The target is an OmpH family outer membrane protein from a Bacteroidota bacterium.

Target sequence: MKTMAKALFLLLVLAAAATAKEAKIGIIVSSRILEEYPEAQDAQRTLSDEIQEWQRQAQEKQDELQSLSDELNQQAMMFYSEEKKAEKQDEFQRKLAEYRDFQNQIETRAMQRNQELFQPINDKIQKVIDKIAAEEGFDLILDAVGTNIAYADPSLDITDLVLEELKKQ

Starting minibinder sequence: DEERRREAIFFYFMFISFQLSNALQKAAERSPNPEEAKREIREVLREMFRELLRLNESGGGNEREYQHVLSRYARRLARLVREMQ

Structure prediction before any mutation:
């Protein structure tokens, strides 16, 4: 009786183990995808060029402010009429307001361009990830960048597979 | 080289900020007042972008500096999202 009960229990455990679902886990390195995917490289170049141009324009406005500030602090200022001094101070305040408005515009535009440039890239990457997950049977795919992964078997890394599929598009 | 490396670091953190923005905007859709939630999130993200742009302009920040900015704003944004629930 005890021997048959042990045999039945062992068979039930083996049957349960045989039906246990394995979780298939993959890992991607999103920084590598961004570095090696041509459309992402194009977006990087576009964003960098636009930000550099905006920063150049901001520098021009700052140089104008610095020039006015220097004039307002020069010893020659003591020879200006009170009307002339007021005109220069008003000009400085107008230019300062223009600079602040331009800086706010840069921040808003940078957010907008970041969204516009990355949205189609993210959509394509996500589609490829979803396709690979379905085809290869992945239950979870983790992004190793920005995640504290203490260890992962290199065989879990599917970054090259994602890149290969992206380049077919 | 050094300039290319700094640009790559900046570009990567701009992409992370894009991912964060998307996740938070989607979370805002579930708020009782989605338009107000989106507006509040956008203002905090604008502050974050200002700091990212400042690091880039000052000769390019290192990875730790960018990560510190994102971590600080991610905690603020997480708190904001909880308060909108």
């Amino acid at each position: 009786m005890k021997t048959m009960a042990k045999a039945l229990f062992l068979l039930l455990v083996l049957a349960a183990a045989a039906t246990a679902k394995e979780a298939k886990i993959g890992i991607i390195v999103s920084s590598r995808i961004l570095e090696e995917y041509p459309e992402a490289q194009d977006a990087q170049r576009t964003l960098s060029d636009e930000i550099q141009e905006w920063q150049r324009q901001a520098q021009e406005k700052q140089d104008e402010l610095q020039s006015l500030s220097d004039e307002l602090n020069q010893q020659a200022m003591m020879f200006y009429s009170e009307e002339k001094k007021a005109e220069k101070q008003d000009e400085f305040q107008r230019k300062l307001a223009e600079y602040r408005d331009f800086q706010n515009q840069i921040e808003t535009r940078a957010m907008q361009r970041n969204q516009e440039l990355f949205q189609p890239i993210n959509d394509k990457i996500q589609k490829v990830i979803d396709k690979i997950a379905a085809e290869e049977g992945f239950d979870l795919i983790l992004d190793a960048v920005g995640t504290n992964i203490a260890y992962a078997d290199p065989s879990l890394d599917i970054t090259d597979l994602v890149l290969e599929e992206l380049k077919k598009q | 080289d050094e300039e290319r490396r700094r640009e790559a670091i900046f570009f990567y953190f701009m992409f992370i900020s894009f991912q964060l923005s998307n996740a938070l905007q989607k979370a805002a859709e579930r708020s009782p007042n989605p338009e107000e939630a989106k507006r509040e999130i956008r203002e905090v993200l604008r502050e974050m972008f200002r700091e990212l742009l400042r690091l880039n302009e000052s000769g390019g920040g290192n990875e730790r500096e960018y990560q510190h900015v994102l971590s600080r704003y991610a905690r603020r944004l997480a708190r904001l999202v909880r308060e909108m629930q």

Every structure here is modelled, and every outcome is a prediction drawn from those models rather than a measurement.

## Design 1: N56F

N56F produces a large predicted loss relative to the starting design. N56, on the binder's second helix, only grazes target I51 and Q55, and the variant cannot be placed reliably. A bulky ring may not fit this partly polar edge. The starting design remains the current lead.

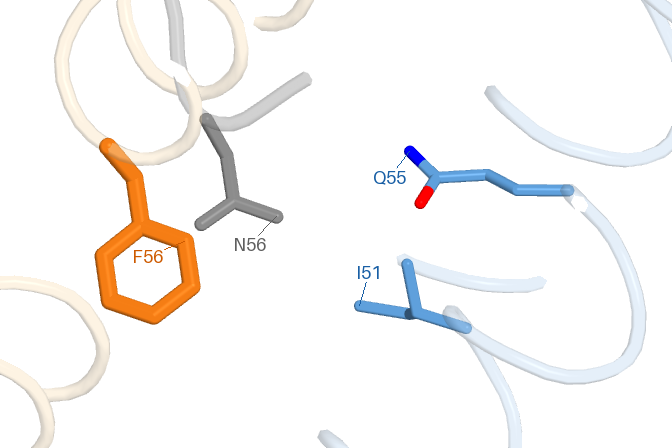
N56F beside target I51 and Q55, with the old side chain in gray, the new one in orange and target residues in blue. Only one of the repeated predictions is pictured each time, with dashes for its possible hydrogen bonds; the text counts only contacts that most of the models share.

## Design 2: E7Q/L53K/E57Q

With E7Q/L53K/E57Q, predicted binding is much weaker, and no dependable complex emerges. In the current lead, L53 rests against target I51, E107 and A110, E57 meets target Q55, and E7 is peripheral. Placing a charged lysine against I51 and A110 is a plausible cause, though the edits are not separated.

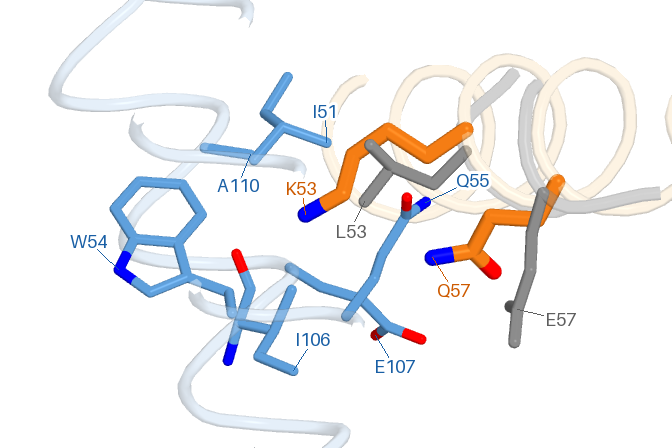
L53K/E57Q laid onto the earlier design's pose, near target I51, Q55, E107 and A110.

## Design 3: F11L/F18H/S21G

F11L/F18H/S21G comes out far behind in the prediction, with an uncertain binding mode. On the binder's first helix, F11 had covered target A43, Q44 and F118, while F18 lay along target Q115, F118, Q119 and N122. Both replacements reduce hydrophobic surface, and glycine may loosen the helix, so the cause is unresolved.

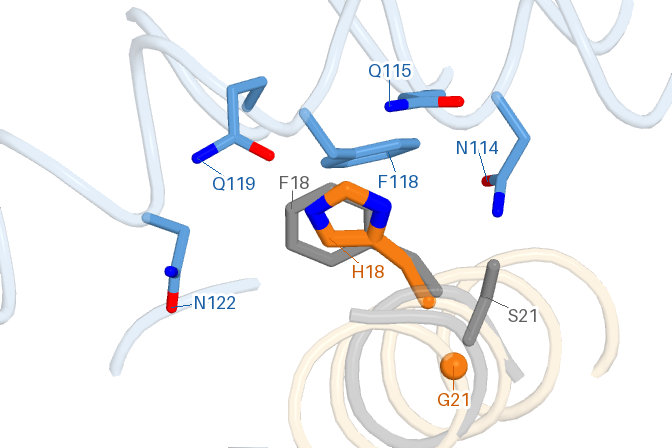
F18H/S21G near target Q115, F118, Q119 and N122.

## Design 4: R42Q

R42Q gives a predicted gain and becomes the current lead. Arginine and glutamine alike only skim target M111 from the second helix, and binder L53 loses its contact with target E107. The contacts do not explain the improvement.

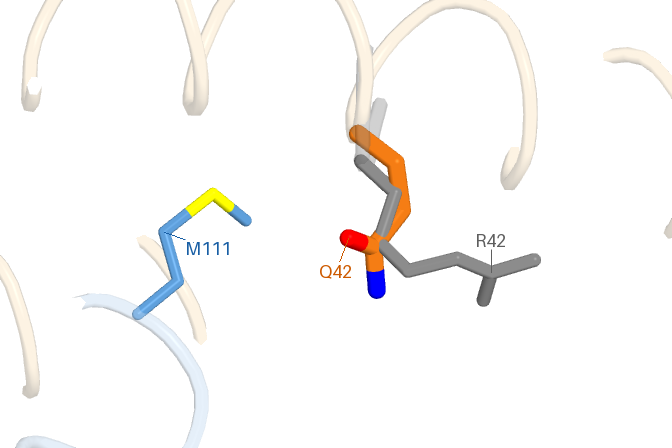
R42Q beside target M111.

## Design 5: F49M

The modelled interaction gets stronger with F49M, which is carried forward. Phenylalanine lay against target A110, M111 and N114; methionine keeps A110 and M111 but trades N114 for E107. A flexible hydrophobic chain may follow this helical surface better than a rigid ring. Elsewhere, binder Y12 gains a hydrogen bond to target S30, while binder S17 loses its bond to target N114 and binder L45 leaves target M111.

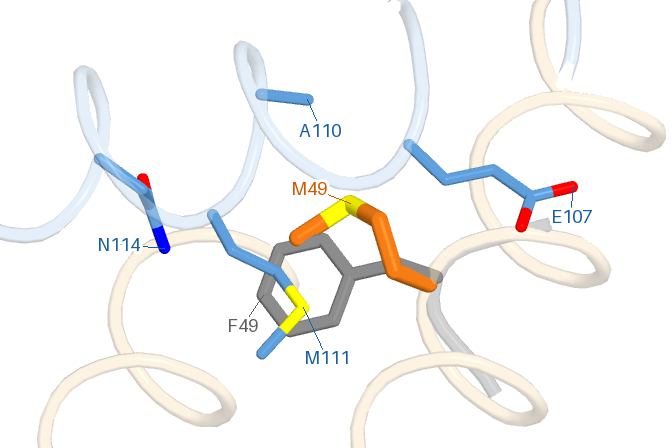
F49M among target E107, A110, M111 and N114.

## Design 6: E7K/F15M/F18E

A large predicted loss follows E7K/F15M/F18E, and the model finds no convincing placement. Binder F15 had contacted target L34 and F118, and binder F18 also leaned on F118. Removing both rings and introducing a charge there probably matters more than changing the peripheral E7, although no edit is isolated.

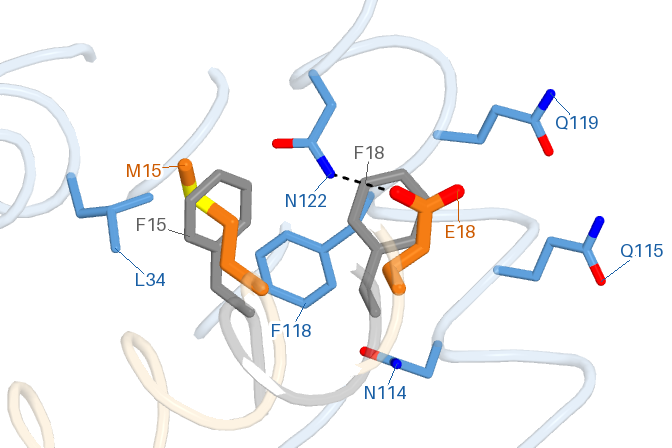
F15M/F18E near target L34, Q115, F118, Q119 and N122.

## Design 7: E7R

E7R leaves predicted binding essentially unchanged and is not kept. Glutamate brushes target Q44, and arginine brushes Q44 and S48, while binder Q42 slips away from target M111. Tolerance of a charge reversal suggests that position 7 contributes little here.

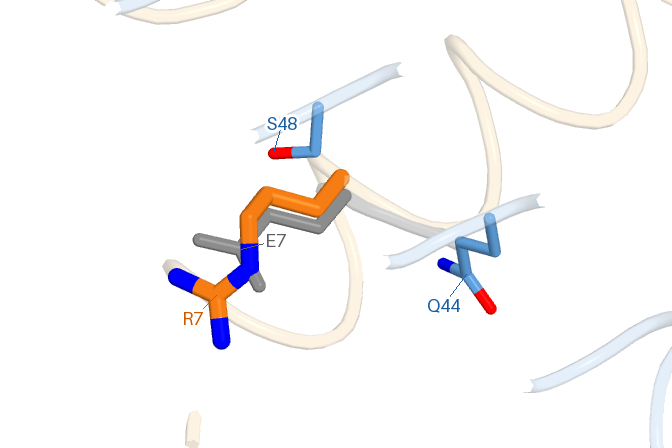
E7R beside target Q44 and S48.

## Design 8: F15I

Predicted binding is far weaker with F15I alone, and the complex is no longer modelled reliably. Isoleucine is hydrophobic but shorter and branched near the backbone, so it may fail to span target L34 and F118 as phenylalanine does. Together with design 6, this suggests a need for the ring's shape.

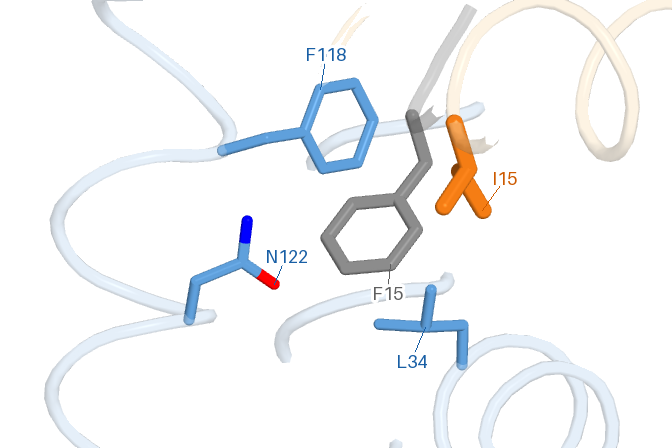
F15I near target L34, F118 and N122.

## Design 9: F18W

F18W falls well behind the current lead in the prediction. Tryptophan retains phenylalanine's contacts, reaches target N114 and hydrogen bonds to target Q115. However, binder N22 loses its own bond to Q115, and binder Q42 leaves target M111. These changes hardly explain so large a loss, though the bigger ring may disturb how the helix sits.

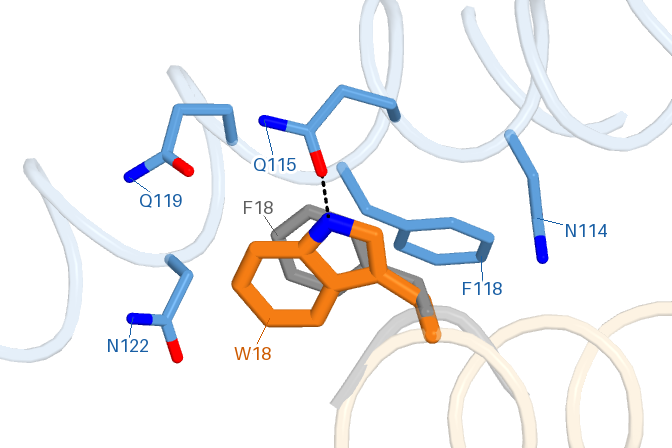
F18W against target N114, Q115, F118, Q119 and N122.

## Design 10: F11L/Y12E/I16R

F11L/Y12E/I16R comes out ahead in the prediction and becomes the current lead. Binder F11 had touched target A40, A43, Q44, L47 and F118, whereas leucine sits against Q44 and S48. Y12E gives up the hydrogen bond to target S30 and close contact with S30, S31, L34 and V145, leaving only glancing contacts. Binder R16 reaches target V145, where isoleucine had no consistent partner.

Hydrogen bonds also appear from binder E7, S17 and N56 to target S48, N114 and Q55, respectively, while binder Q42 loses target M111. Shedding the rings may let the helices settle differently, but no single edit can be credited. The result does suggest that F11L was not the main problem in design 3.

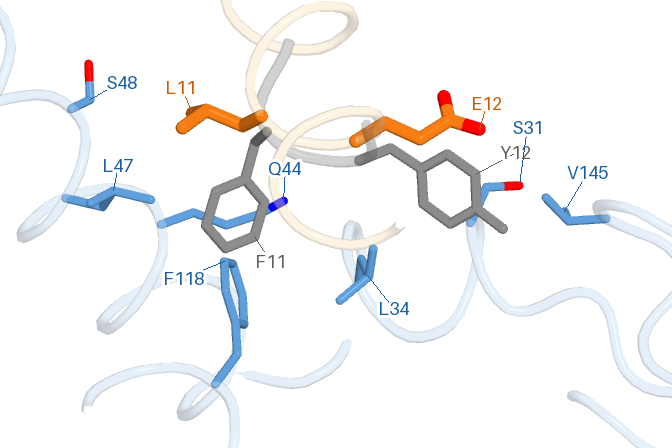
F11L/Y12E near target S31, L34, Q44, S48, F118 and V145.

## Design 11: M14Q

The modelled interaction gets much weaker with M14Q, and no trustworthy arrangement is found. Binder M14 lies against target L47 and N114, with a backbone-mediated hydrogen bond to N114. Glutamine is similar in length, so the likely problem is its polar amide beside the hydrophobic L47.

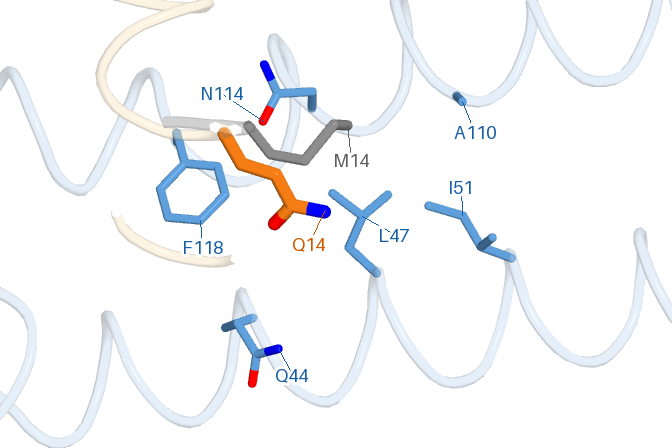
M14Q near target L47, I51, N114 and F118.

## Design 12: M14A/R16I/Q42E

M14A/R16I/Q42E brings a large predicted loss. Alanine preserves the backbone hydrogen bond to target N114 but loses methionine's packing with L47 and N114. Binder I16 no longer reaches target V145, while binder E42 contacts target M111. Binder S17 and L53 lose hydrogen bonds to target N114 and Q55, and binder R46 leaves M111. An unfilled space at position 14 would agree with design 11, though the other edits may contribute.

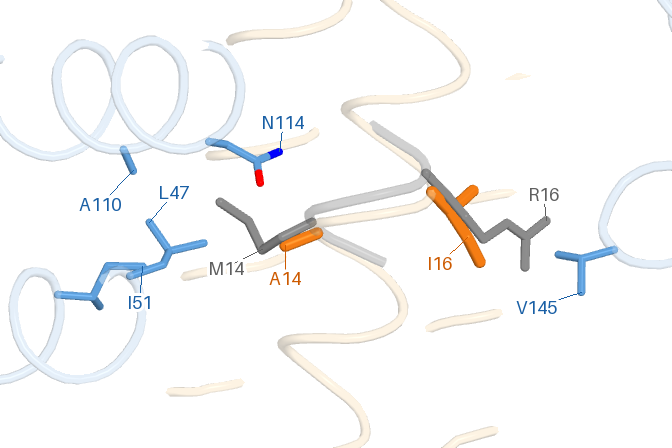
M14A/R16I near target L47, N114 and V145.

## Design 13: S17H

The prediction is about level for S17H, which is not adopted. Histidine exchanges serine's hydrogen bond to target N114 for contact with target M111, and binder R16 loses target V145. Either the changes offset each other or the lost contacts matter little.

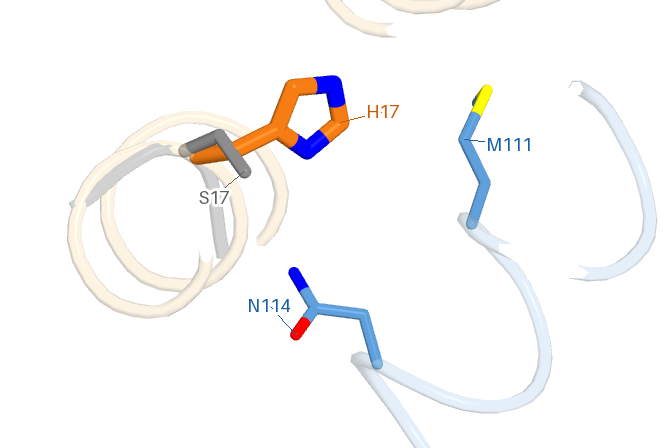
S17H beside target M111 and N114.

## Design 14: E57T

E57T makes no appreciable difference to predicted binding, so the current lead stands. Glutamate rests against target Q55, and threonine hydrogen bonds to it instead. This site on the second helix appears to accept either polar side chain.

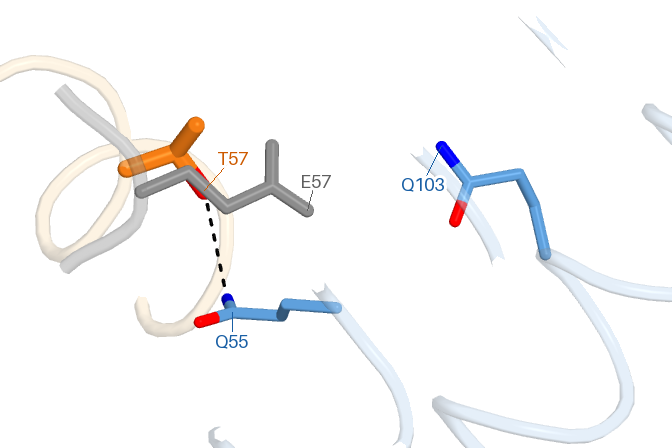
E57T near target Q55 and Q103.

## Design 15: E12P/R16L/N22K

For E12P/R16L/N22K, predicted binding is much weaker. Binder K22 contacts target Q119 and forms a salt bridge with target D123, and binder L16 still reaches target V145. Binder E3 gains a hydrogen bond to target Q52, while binder N56 loses its bond to target Q55. Proline at position 12 has no consistent target contact and cannot donate a backbone hydrogen bond. Distortion of the first helix is therefore a plausible, though unisolated, cause.

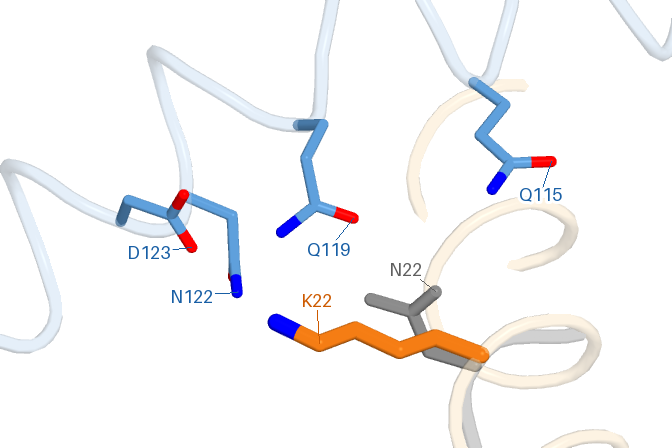
N22K near target Q115, Q119, N122 and D123.

## Design 16: E12K

With E12K the modelled interaction holds roughly steady, and the edit is not retained. Lysine drops glutamate's faint contacts with target S31, Q44 and V145. Neither those contacts nor the negative charge appears necessary, consistent with proline acting through the backbone in design 15.

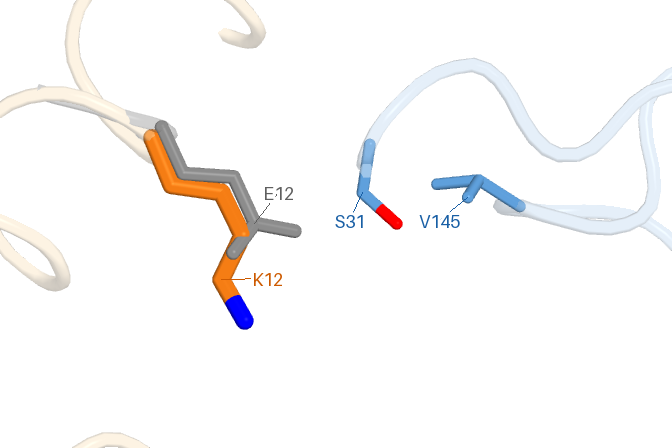
E12K near target S31 and V145.

## Design 17: E7Q/M14R/M49L

E7Q/M14R/M49L ends far behind in the prediction, without a credible binding mode. The edits replace binder E7, hydrogen bonded to target S48, and the methionines facing target L47 and N114 (M14) and E107, A110 and M111 (M49). A charge beside L47 is the likeliest cause given M14Q, but the other edits cannot be cleared.

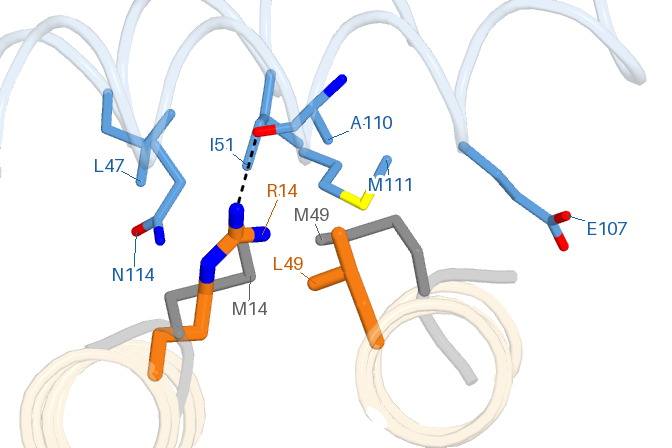
M14R/M49L near target L47, E107, A110, M111 and N114.

## What the predictions favor

The best design overall is design 10, which carries F11L/Y12E/I16R/R42Q/F49M. Its interface is modelled with confidence, and its predicted binding is far stronger than that of the starting design.

Final sequence: DEERRREAIFLEFMFRSFQLSNALQKAAERSPNPEEAKREIQEVLREMMRELLRLNESGGGNEREYQHVLSRYARRLARLVREMQ

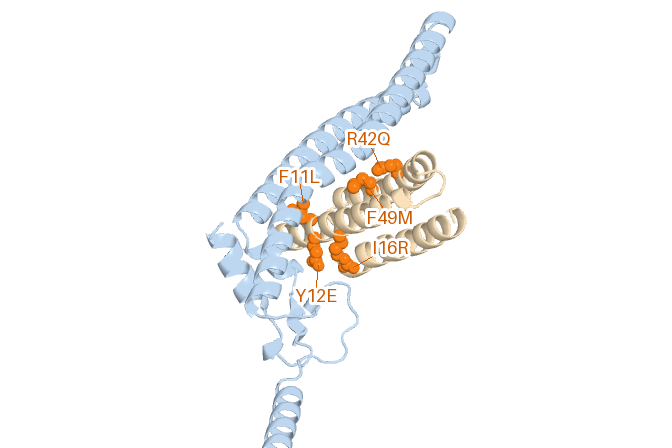
The final complex, with the target in pale blue, the binder in pale orange and side chains that differ from the start as orange spheres.

The predictions favor closely fitted hydrophobic side chains against the target's helices. The clearest preferences on the binder's first helix are methionine at 14, against target L47 and N114, and phenylalanine at 15 and 18, around target F118. On the second helix, methionine is favored over phenylalanine at 49, against target E107, A110 and M111. Binder L53 also appears worth keeping, although it was changed only alongside other edits. Binder F10, against target I51, and R50, in a salt bridge with target E107, persist but were never varied.

At the margins, the predictions favor glutamine over arginine at binder position 42 and the combination of L11, E12 and R16, while tolerating the polar or charged single substitutions tried at 7, 12, 17 and 57. They disfavor polar, charged or very small residues at 14, the tested departures from phenylalanine at 15 and 18, a ring at 56 and, more tentatively, proline within the first helix. An added hydrogen bond or salt bridge does not by itself ensure a predicted gain; preserving the hydrophobic fit appears to matter more.